Student: The target is a GAF domain-containing protein from Gammaproteobacteria: MSFDITPSSTISGDSSAELATLLKQAEAVLSSETDYIANAANLSSLIFNAVEDLNWVGFYFLREDELVLGPFQGQLACTRINLGEGVCGKAFKGSESLLVNDVLNFDGHIACDAASRSEIVVPFYTQHYSGVLDVDSPEKDRFTPELLSFFEGVVSLYLQRL

The starting nanobody, numbered sequentially along its chain, is: QVQLQESGGGLVQPGGSLRLSCIASGRILYHFIFGWFRQVPGKERTFVSGIGWMSPITYYVNSVKGRFTISRDRAKNTVYLQMNSLKPEDTAVYYCAAKDGIFQDEYWGQGTQVTVSS

The predicted pose of the binder on its target:
């Protein structure tokens, strides 16, 4: 019996096979390193260079009561984000990934980079390190449920090395 | 790997309600998608509803929209299907499933019978 989800519209560009290959590349990048900063830096670079039409990829880490900028690729970003504010803060506080097709329609959006139009945020929580992976595109509707699953897979692999 | 166990099926009158539970054990990854399928004897399993493990995105077949609600409680490793306003045509064996959509691994429970009849 096959698990088929029928009501999906797919943005062209990233196939399931290409994403699976990229996830294996991420696994390989992580295989020889255990430092959480080094791995976040390399994952940000891998994603930024392999996935088209992105303008920012990076991590924020929880420090006390706020998300603090970690490794990233792209233009300068907000250094601190309050929990519950912006896409990152809301994803973290809500304990769920967010896929935002148009950030101009997102209540409470924080415009750290005015070029960003769509965004995915994947939160993560461990005993030692918590935070988010944040991925931005200058195009509306750039992200699909399949891309969200890919980024969630990247976070899963990252957490295995922590 | 992942093991799934359904519960909550039974006999109910038309218009009634049931809540199905699916307890997952093993290594559950953030990108997994969980779903409910149902099967009437002599027919293929058909999709009912789906939900992401970390993602809040939900999916429903049109015939159950507004009547069924899928949810999950990650602390209990459990996925639920709340079934309201049940109709005789909802009678089936309901299966819980999980899918690694990137690597295409699928995991299935053994099913739970739901019977809607007077």
């Amino acid at each position: 019996m096959s698990f088929d989800i029928t009501p999906s519209s797919t943005i062209s560009g990233d196939s399931s096979a290409e994403l699976a290959t990229l996830l294996k590349q991420a696994e390989a990048v992580l295989s020889s390193e255990t430092d959480y900063i080094a791995n976040a830096a390399n994952l940000s670079s891998l994603i930024f260079n392999a996935v088209e039409d992105l303008n920012w990829v990076g991590f924020y880490f929880l420090r006390e009561d706020e998300l603090v900028l970690g490794p990233f690729q792209g233009q300068l970003a907000c250094t601190r984000i309050n929990l519950g504010e912006g896409v990152c803060g809301k994803a973290f506080k809500g304990s769920e990934s967010l896929l935002v097709n148009d950030v101009l329609n997102f209540d409470g959006h924080i415009a750290c980079d005015a070029a960003s139009r769509s965004e995915i945020v994947v939160p993560f929580y461990t005993q030692h390190y918590s935070g988010v992976l944040d991925v931005d595109s200058p195009e509306k509707d750039r992200f699909t449920p399949e891309l969200l699953s890919f980024f969630e897979g990247v976070v899963s692999l990252y957490l295995q090395r922590l | 790997q992942v093991q799934l166990q359904e519960s909550g099926g039974g006999l109910v009158q038309p218009g009634g309600s049931l809540r199905l539970s699916c307890i997952a054990s093993g290594r559950i990854l953030y990108h997994f998608i969980f779903g409910w399928f149902r099967q009437v004897p002599g027919k293929e399993r058909t999709f009912v509803s789906g939900i992401g493990w970390m993602s809040p995105i939900t999916y429903y077949v049109n015939s159950v929209k507004g009547r069924f609600t899928i949810s999950r409680d990650r602390a209990k490793n459990t996925v639920y299907l709340q079934m309201n306003s049940l109709k005789p045509e909802d009678t089936a064996v309901y299966y819980c499933a999980a899918k690694d959509g990137i690597f295409q691994d699928e995991y299935w429970g053994q099913g739970t019978q739901v019977t809607v009849s007077s």

Tutor: The structures and binding effects here are model predictions, so experiments might show something different.

Student: The first mutant carries Y30H, H31Y, Y59K and E106Y. In CDR1, Y30 lies against target F124, E152, V155 and L159, and H31 against target S149, E152 and G153. Binder Y59 touches target I5, and E106 meets target S2 and F3. Do these mutations favour binding or disfavour it?

Tutor: They are predicted to disfavour it strongly. No reliable bound structure emerges, so there are no new contacts to read. Disturbing several contact sites at once may be too much. The start remains the working design.

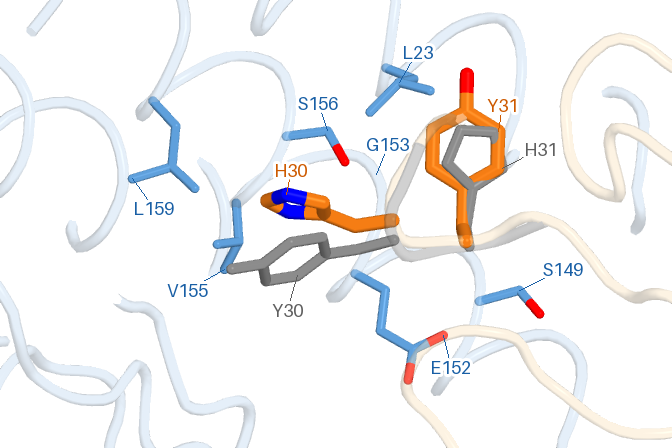
Y30H and H31Y are overlaid on the earlier pose, with old side chains gray, new ones orange, and target residues including S149, E152 and V155 blue. Here and below, any dashes link polar atoms that lie close in one sampled model; some don't hold up in repeat predictions, and the text doesn't count them.

Student: Binder G35 grazes target F3, and the backbone of S55 in CDR2 hydrogen-bonds to target E152. Which way do G35Q and S55A shift affinity?

Tutor: Downward; predicted affinity drops sharply, and the placement becomes uncertain. Alanine could still make a backbone bond, so I suspect crowding where glutamine replaces glycine, though neither mutation is isolated.

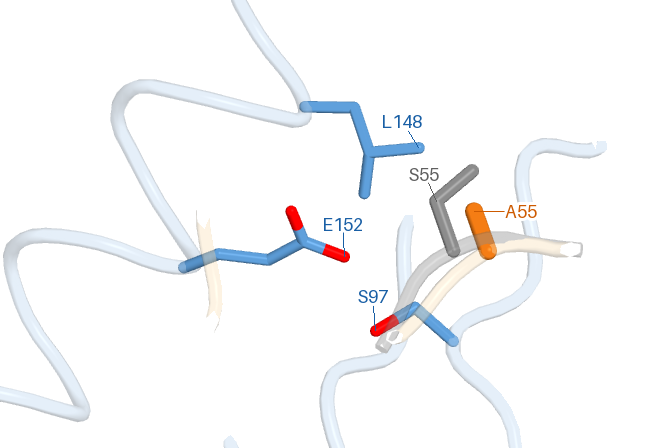
S55A is shown with target S97, L148 and E152.

Student: Next are Y30F, F34L, I102L and F103N. Besides Y30's contacts, F34 brushes target F3, while in CDR3, I102 rests on target A20, L23 and F150, and F103 on target L23 and K24. Is this mutant predicted to strengthen or weaken binding?

Tutor: To weaken it greatly, leaving no dependable pose. Small, polar asparagine probably covers target L23 poorly, but any of the four mutations could contribute.

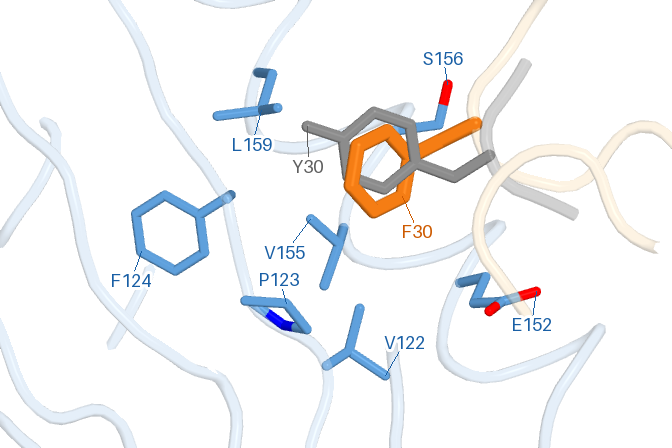
Y30F appears among target F124, E152, V155 and L159.

Student: Binder L29 touches target S156, I33 meets target F3 and I5, and G101 skims target S16, next to I102's hydrophobic contacts. Gain, loss or no change from L29I, I33L, G101S and I102V?

Tutor: A large predicted loss, with no settled complex. Even conservative mutations alter branching or backbone freedom, and together they may spoil the fit.

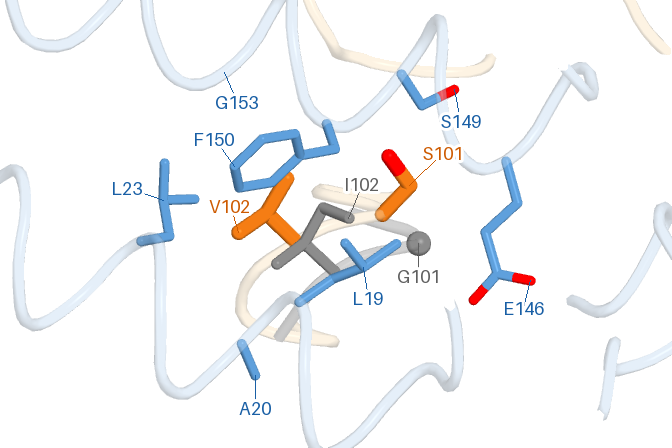
I102V and G101S are shown near target A20, L23, S149 and F150.

Student: Y30F and Y59F remove the hydroxyls from the tyrosines facing target F124 and I5, respectively. Your verdict: tighter, looser or the same?

Tutor: Much looser, by prediction, and no trustworthy pose remains. Both rings survive, which suggests that at least one hydroxyl matters. The contacts don't explain why, since Y30's hydrogen bond to target S156 uses the binder's backbone.

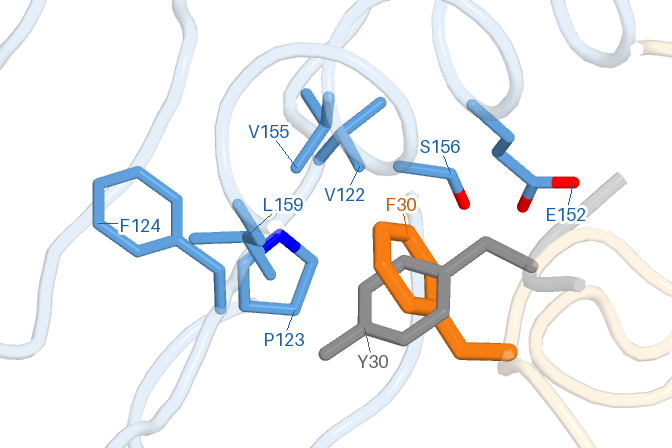
Y30F is drawn beside target V122, P123, F124 and S156.

Student: Y30I and H31E alter the pair on the target helix around E152. G101S and F103M alter the loop near target S16, L23 and K24. Does that favour binding or disfavour it?

Tutor: It disfavours it heavily in the model, which cannot place the binder reliably. Plausibly, aromatic packing is lost and the new glutamate repels target E152.

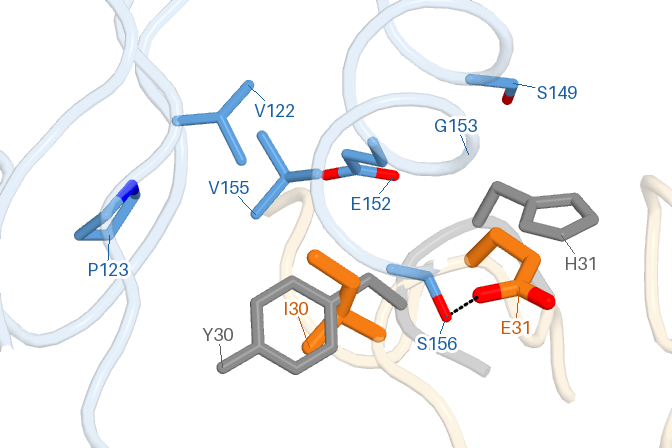
Y30I and H31E appear with target S149, E152, G153 and V155.

Student: Binder R27 leans on target Q160, while G52 has no steady contact. In which direction do R27K and G52R move affinity?

Tutor: Upward; predicted affinity rises a lot. R52 lies against target L148, hydrogen-bonds to S149 and forms a salt bridge with E152, while K27 hydrogen-bonds to target Q160. Binder Y30 also gains target V122, though S55 loses its bond to target E152. Arginine's reach to this partly polar helix face probably drives the gain, but K27 may share the credit. Both enter the working design.

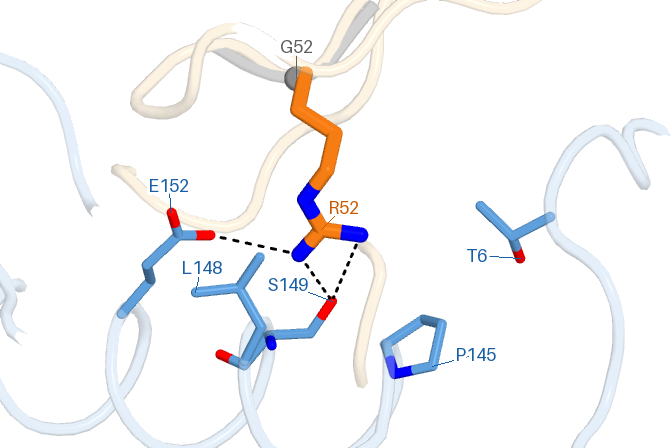
G52R is shown with target L148, S149 and E152.

Student: Now consider H31N, F32Y and I102V. H31 sits on target S149, E152 and G153, F32 has no steady partner, and I102 meets target A20, L23, S149 and F150. Is binding predicted to strengthen or weaken?

Tutor: To strengthen, and all three join the working design. N31 keeps the same partners, Y32 still has none, and V102 gives up target F150. Smaller side chains at 31 and 102 may sit more comfortably against the helices, but the contacts don't explain the gain.

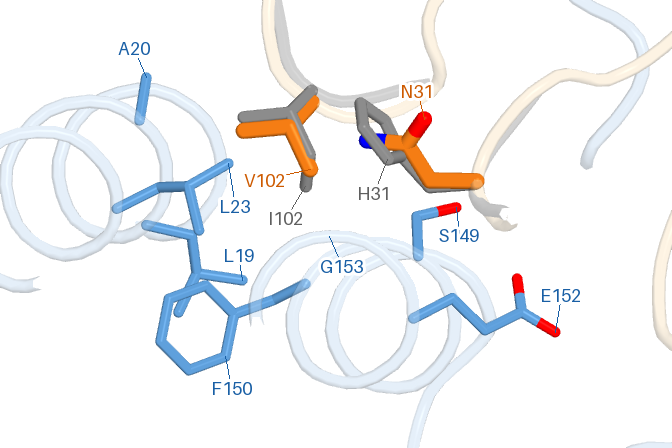
I102V and H31N are drawn near target A20, L23, S149 and E152.

Student: Binder P56 touches target E96, Y59 covers target I5 and T6, and V102 meets target A20, L23 and S149. Gain, loss or no change from P56M, Y59M and V102R?

Tutor: A steep predicted loss, without a convincing pose. One likely cause is forcing long, charged arginine into valine's mostly hydrophobic site.

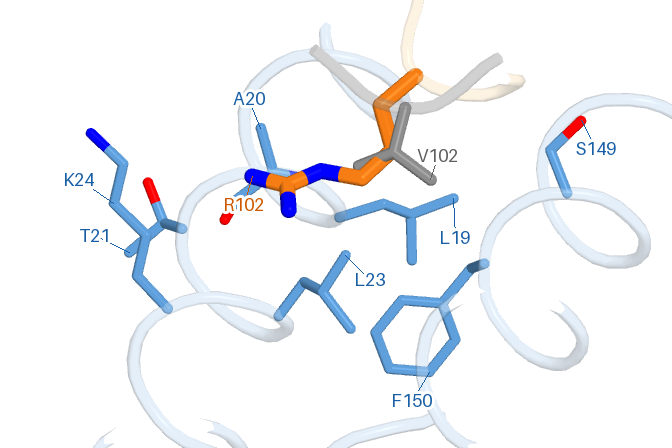
V102R is overlaid on the earlier pose near target L19, A20, L23 and F150.

Student: K27Y, Y30W, Y59M and G101T change residues at target Q160, the F124 patch, I5 and T6, and the edge of S149, respectively. Tighter, looser or the same?

Tutor: Far looser, the model says, with the binding position unresolved. Tryptophan may not fit a site that suits tyrosine, although the other mutations cloud that reading.

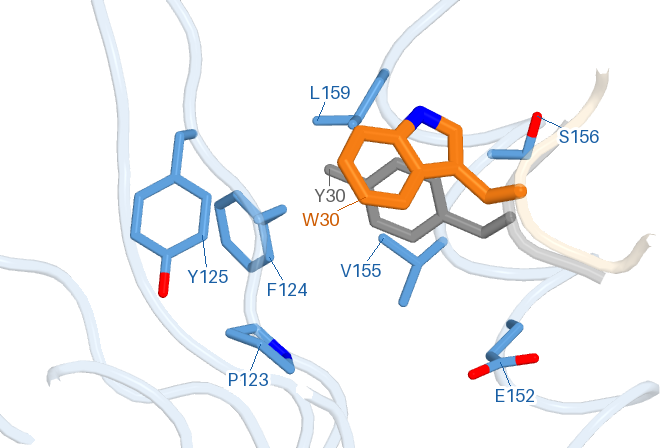
Y30W appears among target F124, Y125, V155 and L159.

Student: Take Y59F, K99R, G101I and V102I. K99 lies against target F3 and hydrogen-bonds to its backbone, and the others have the contacts just described. Is binding favoured or disfavoured?

Tutor: Strongly disfavoured in the prediction. R99 keeps lysine's contacts, F59 shifts to target P7, and I101 only grazes the target. I102 gains target L19 and F150 but loses L23, and binder Y30 loses target V122. Extra bulk in CDR3 may unseat the binder.

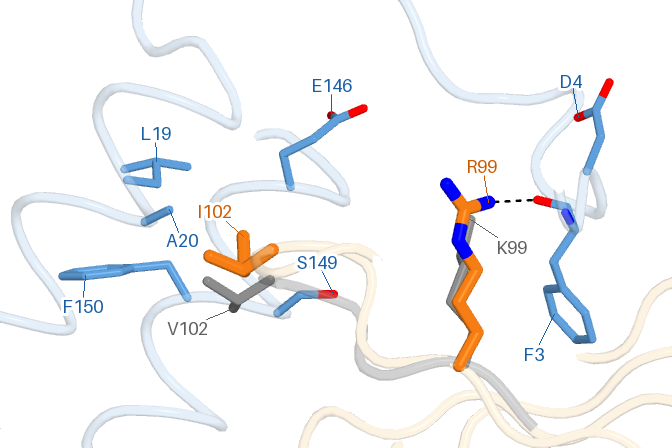
V102I and K99R are shown with target F3, L19, A20 and F150.

Student: Binder N31 sits on target S149, E152 and G153, and I33 on target I5. G50 and G101 just brush target I5 and S149, respectively. Where do N31K, I33L, G50N and G101D send affinity?

Tutor: Downward; it is expected to fall a long way, and no clear pose emerges. Lysine might seem to suit target E152, but larger side chains, two of them replacing glycines, may lack room.

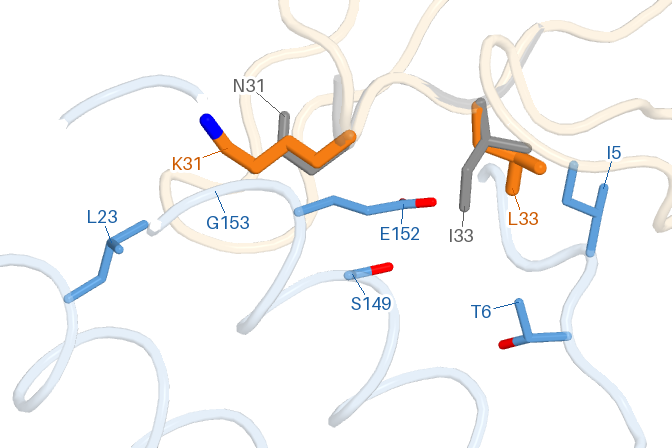
N31K and I33L are overlaid on the earlier pose near target I5, S149 and E152.

Student: What about K27R, G50S, P56N and Y59A? K27 touches target Q160, P56 target E96, and Y59 target I5 and T6, with G50 skimming that same I5. Is binding predicted to strengthen or weaken?

Tutor: To strengthen, making this the working design. N56 hydrogen-bonds to target E96, plausibly helping by supplying a donor that proline lacks. R27 stays on target Q160, S50 grazes target F3, and A59 has no steady contact. Binder I33 and F47 gain packing against target F3, although R52's salt bridge and K99's hydrogen bond disappear. No single mutation can take the credit.

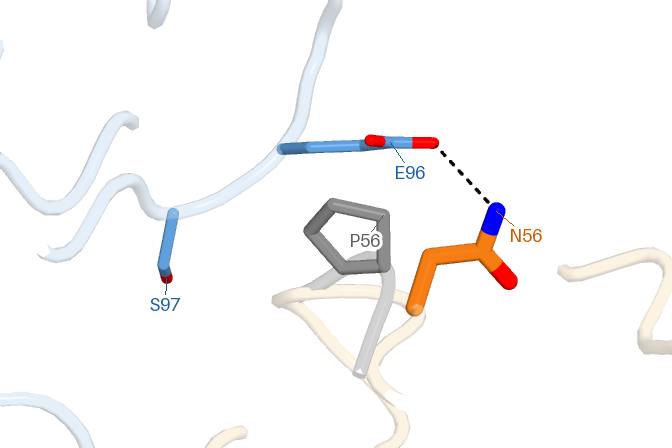
P56N is drawn beside target E96 and S97.

Student: Binder M54 pairs backbone to backbone with target S97, N56 bonds to target E96, and V102 still meets target A20, L23 and S149. Gain, loss or no change from M54L, N56D and V102L?

Tutor: A large predicted loss, even though R52's salt bridge returns. L54 keeps the backbone bond, but D56 puts negative charge beside target E96. L102 trades target L23 for S16, L19 and F150, and binder F47 loses target F3. Charge repulsion and a displaced CDR3 are both plausible causes.

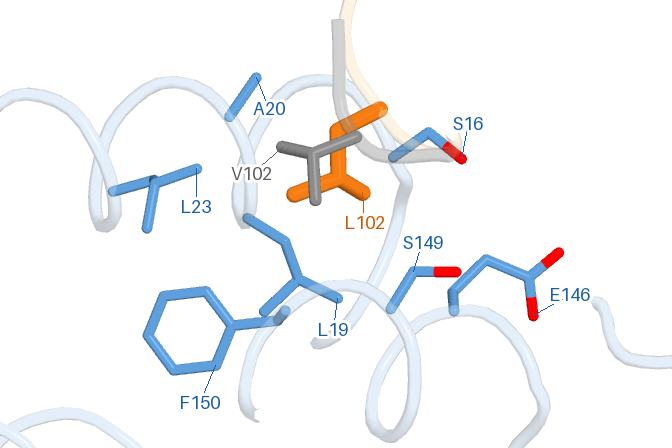
V102L appears with target S16, L19, A20, L23 and F150.

Student: Binder R52 hydrogen-bonds to target S149, while A98 and G101 lightly touch target F3 and S149, respectively. Your verdict on R52S, A98D and G101S: tighter, looser or the same?

Tutor: Much looser, as computed. S52 merely brushes target I5, and D98 target F3. S101 bonds to target S149, but binder N31 and V102 lose their packing there. Losing arginine's reach and placing a charge near a phenylalanine may both cost something.

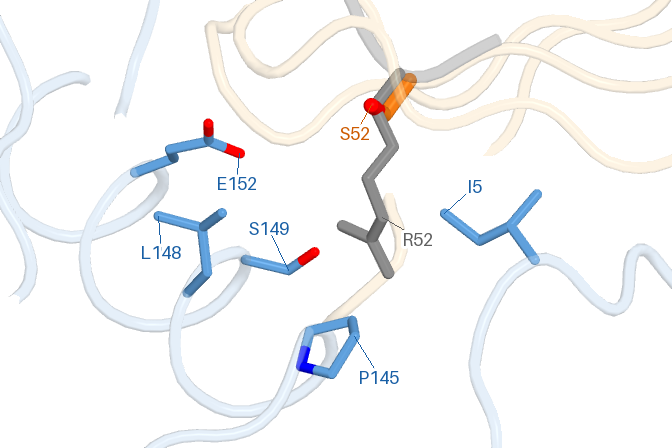
R52S is shown with target I5, L148, S149 and E152.

Student: Which design comes out best overall?

Tutor: The working design with H31N, F32Y, G50S, G52R, P56N, Y59A and I102V, predicted to bind far better than the start: QVQLQESGGGLVQPGGSLRLSCIASGRILYNYIFGWFRQVPGKERTFVSSIRWMSNITAYVNSVKGRFTISRDRAKNTVYLQMNSLKPEDTAVYYCAAKDGVFQDEYWGQGTQVTVSS

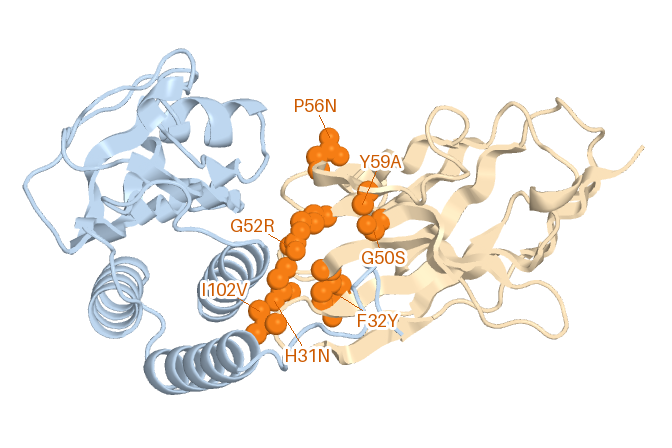
The final complex shows the target in pale blue and the binder in pale orange, with side chains that differ from the start as orange spheres.

Student: So what does this target want from a binder?

Tutor: The predictions favour tyrosine at 30 against target V122, F124, V155 and L159, compact asparagine at 31, and arginine at 52 reaching target S149. Target E96 suits a neutral hydrogen-bond donor at 56, alongside a salt bridge from binder R72. Valine at 102 and phenylalanine at 103 cover target A20 and L23, while the binder's hydrophobic I33, F37 and F47 gather around target F3.

The predictions argue against replacing Y30 or G101, putting acids at 31, 56 or 98, and adding bulk or charge at 102. Every mutant combines several mutations, so each of these preferences remains an inference.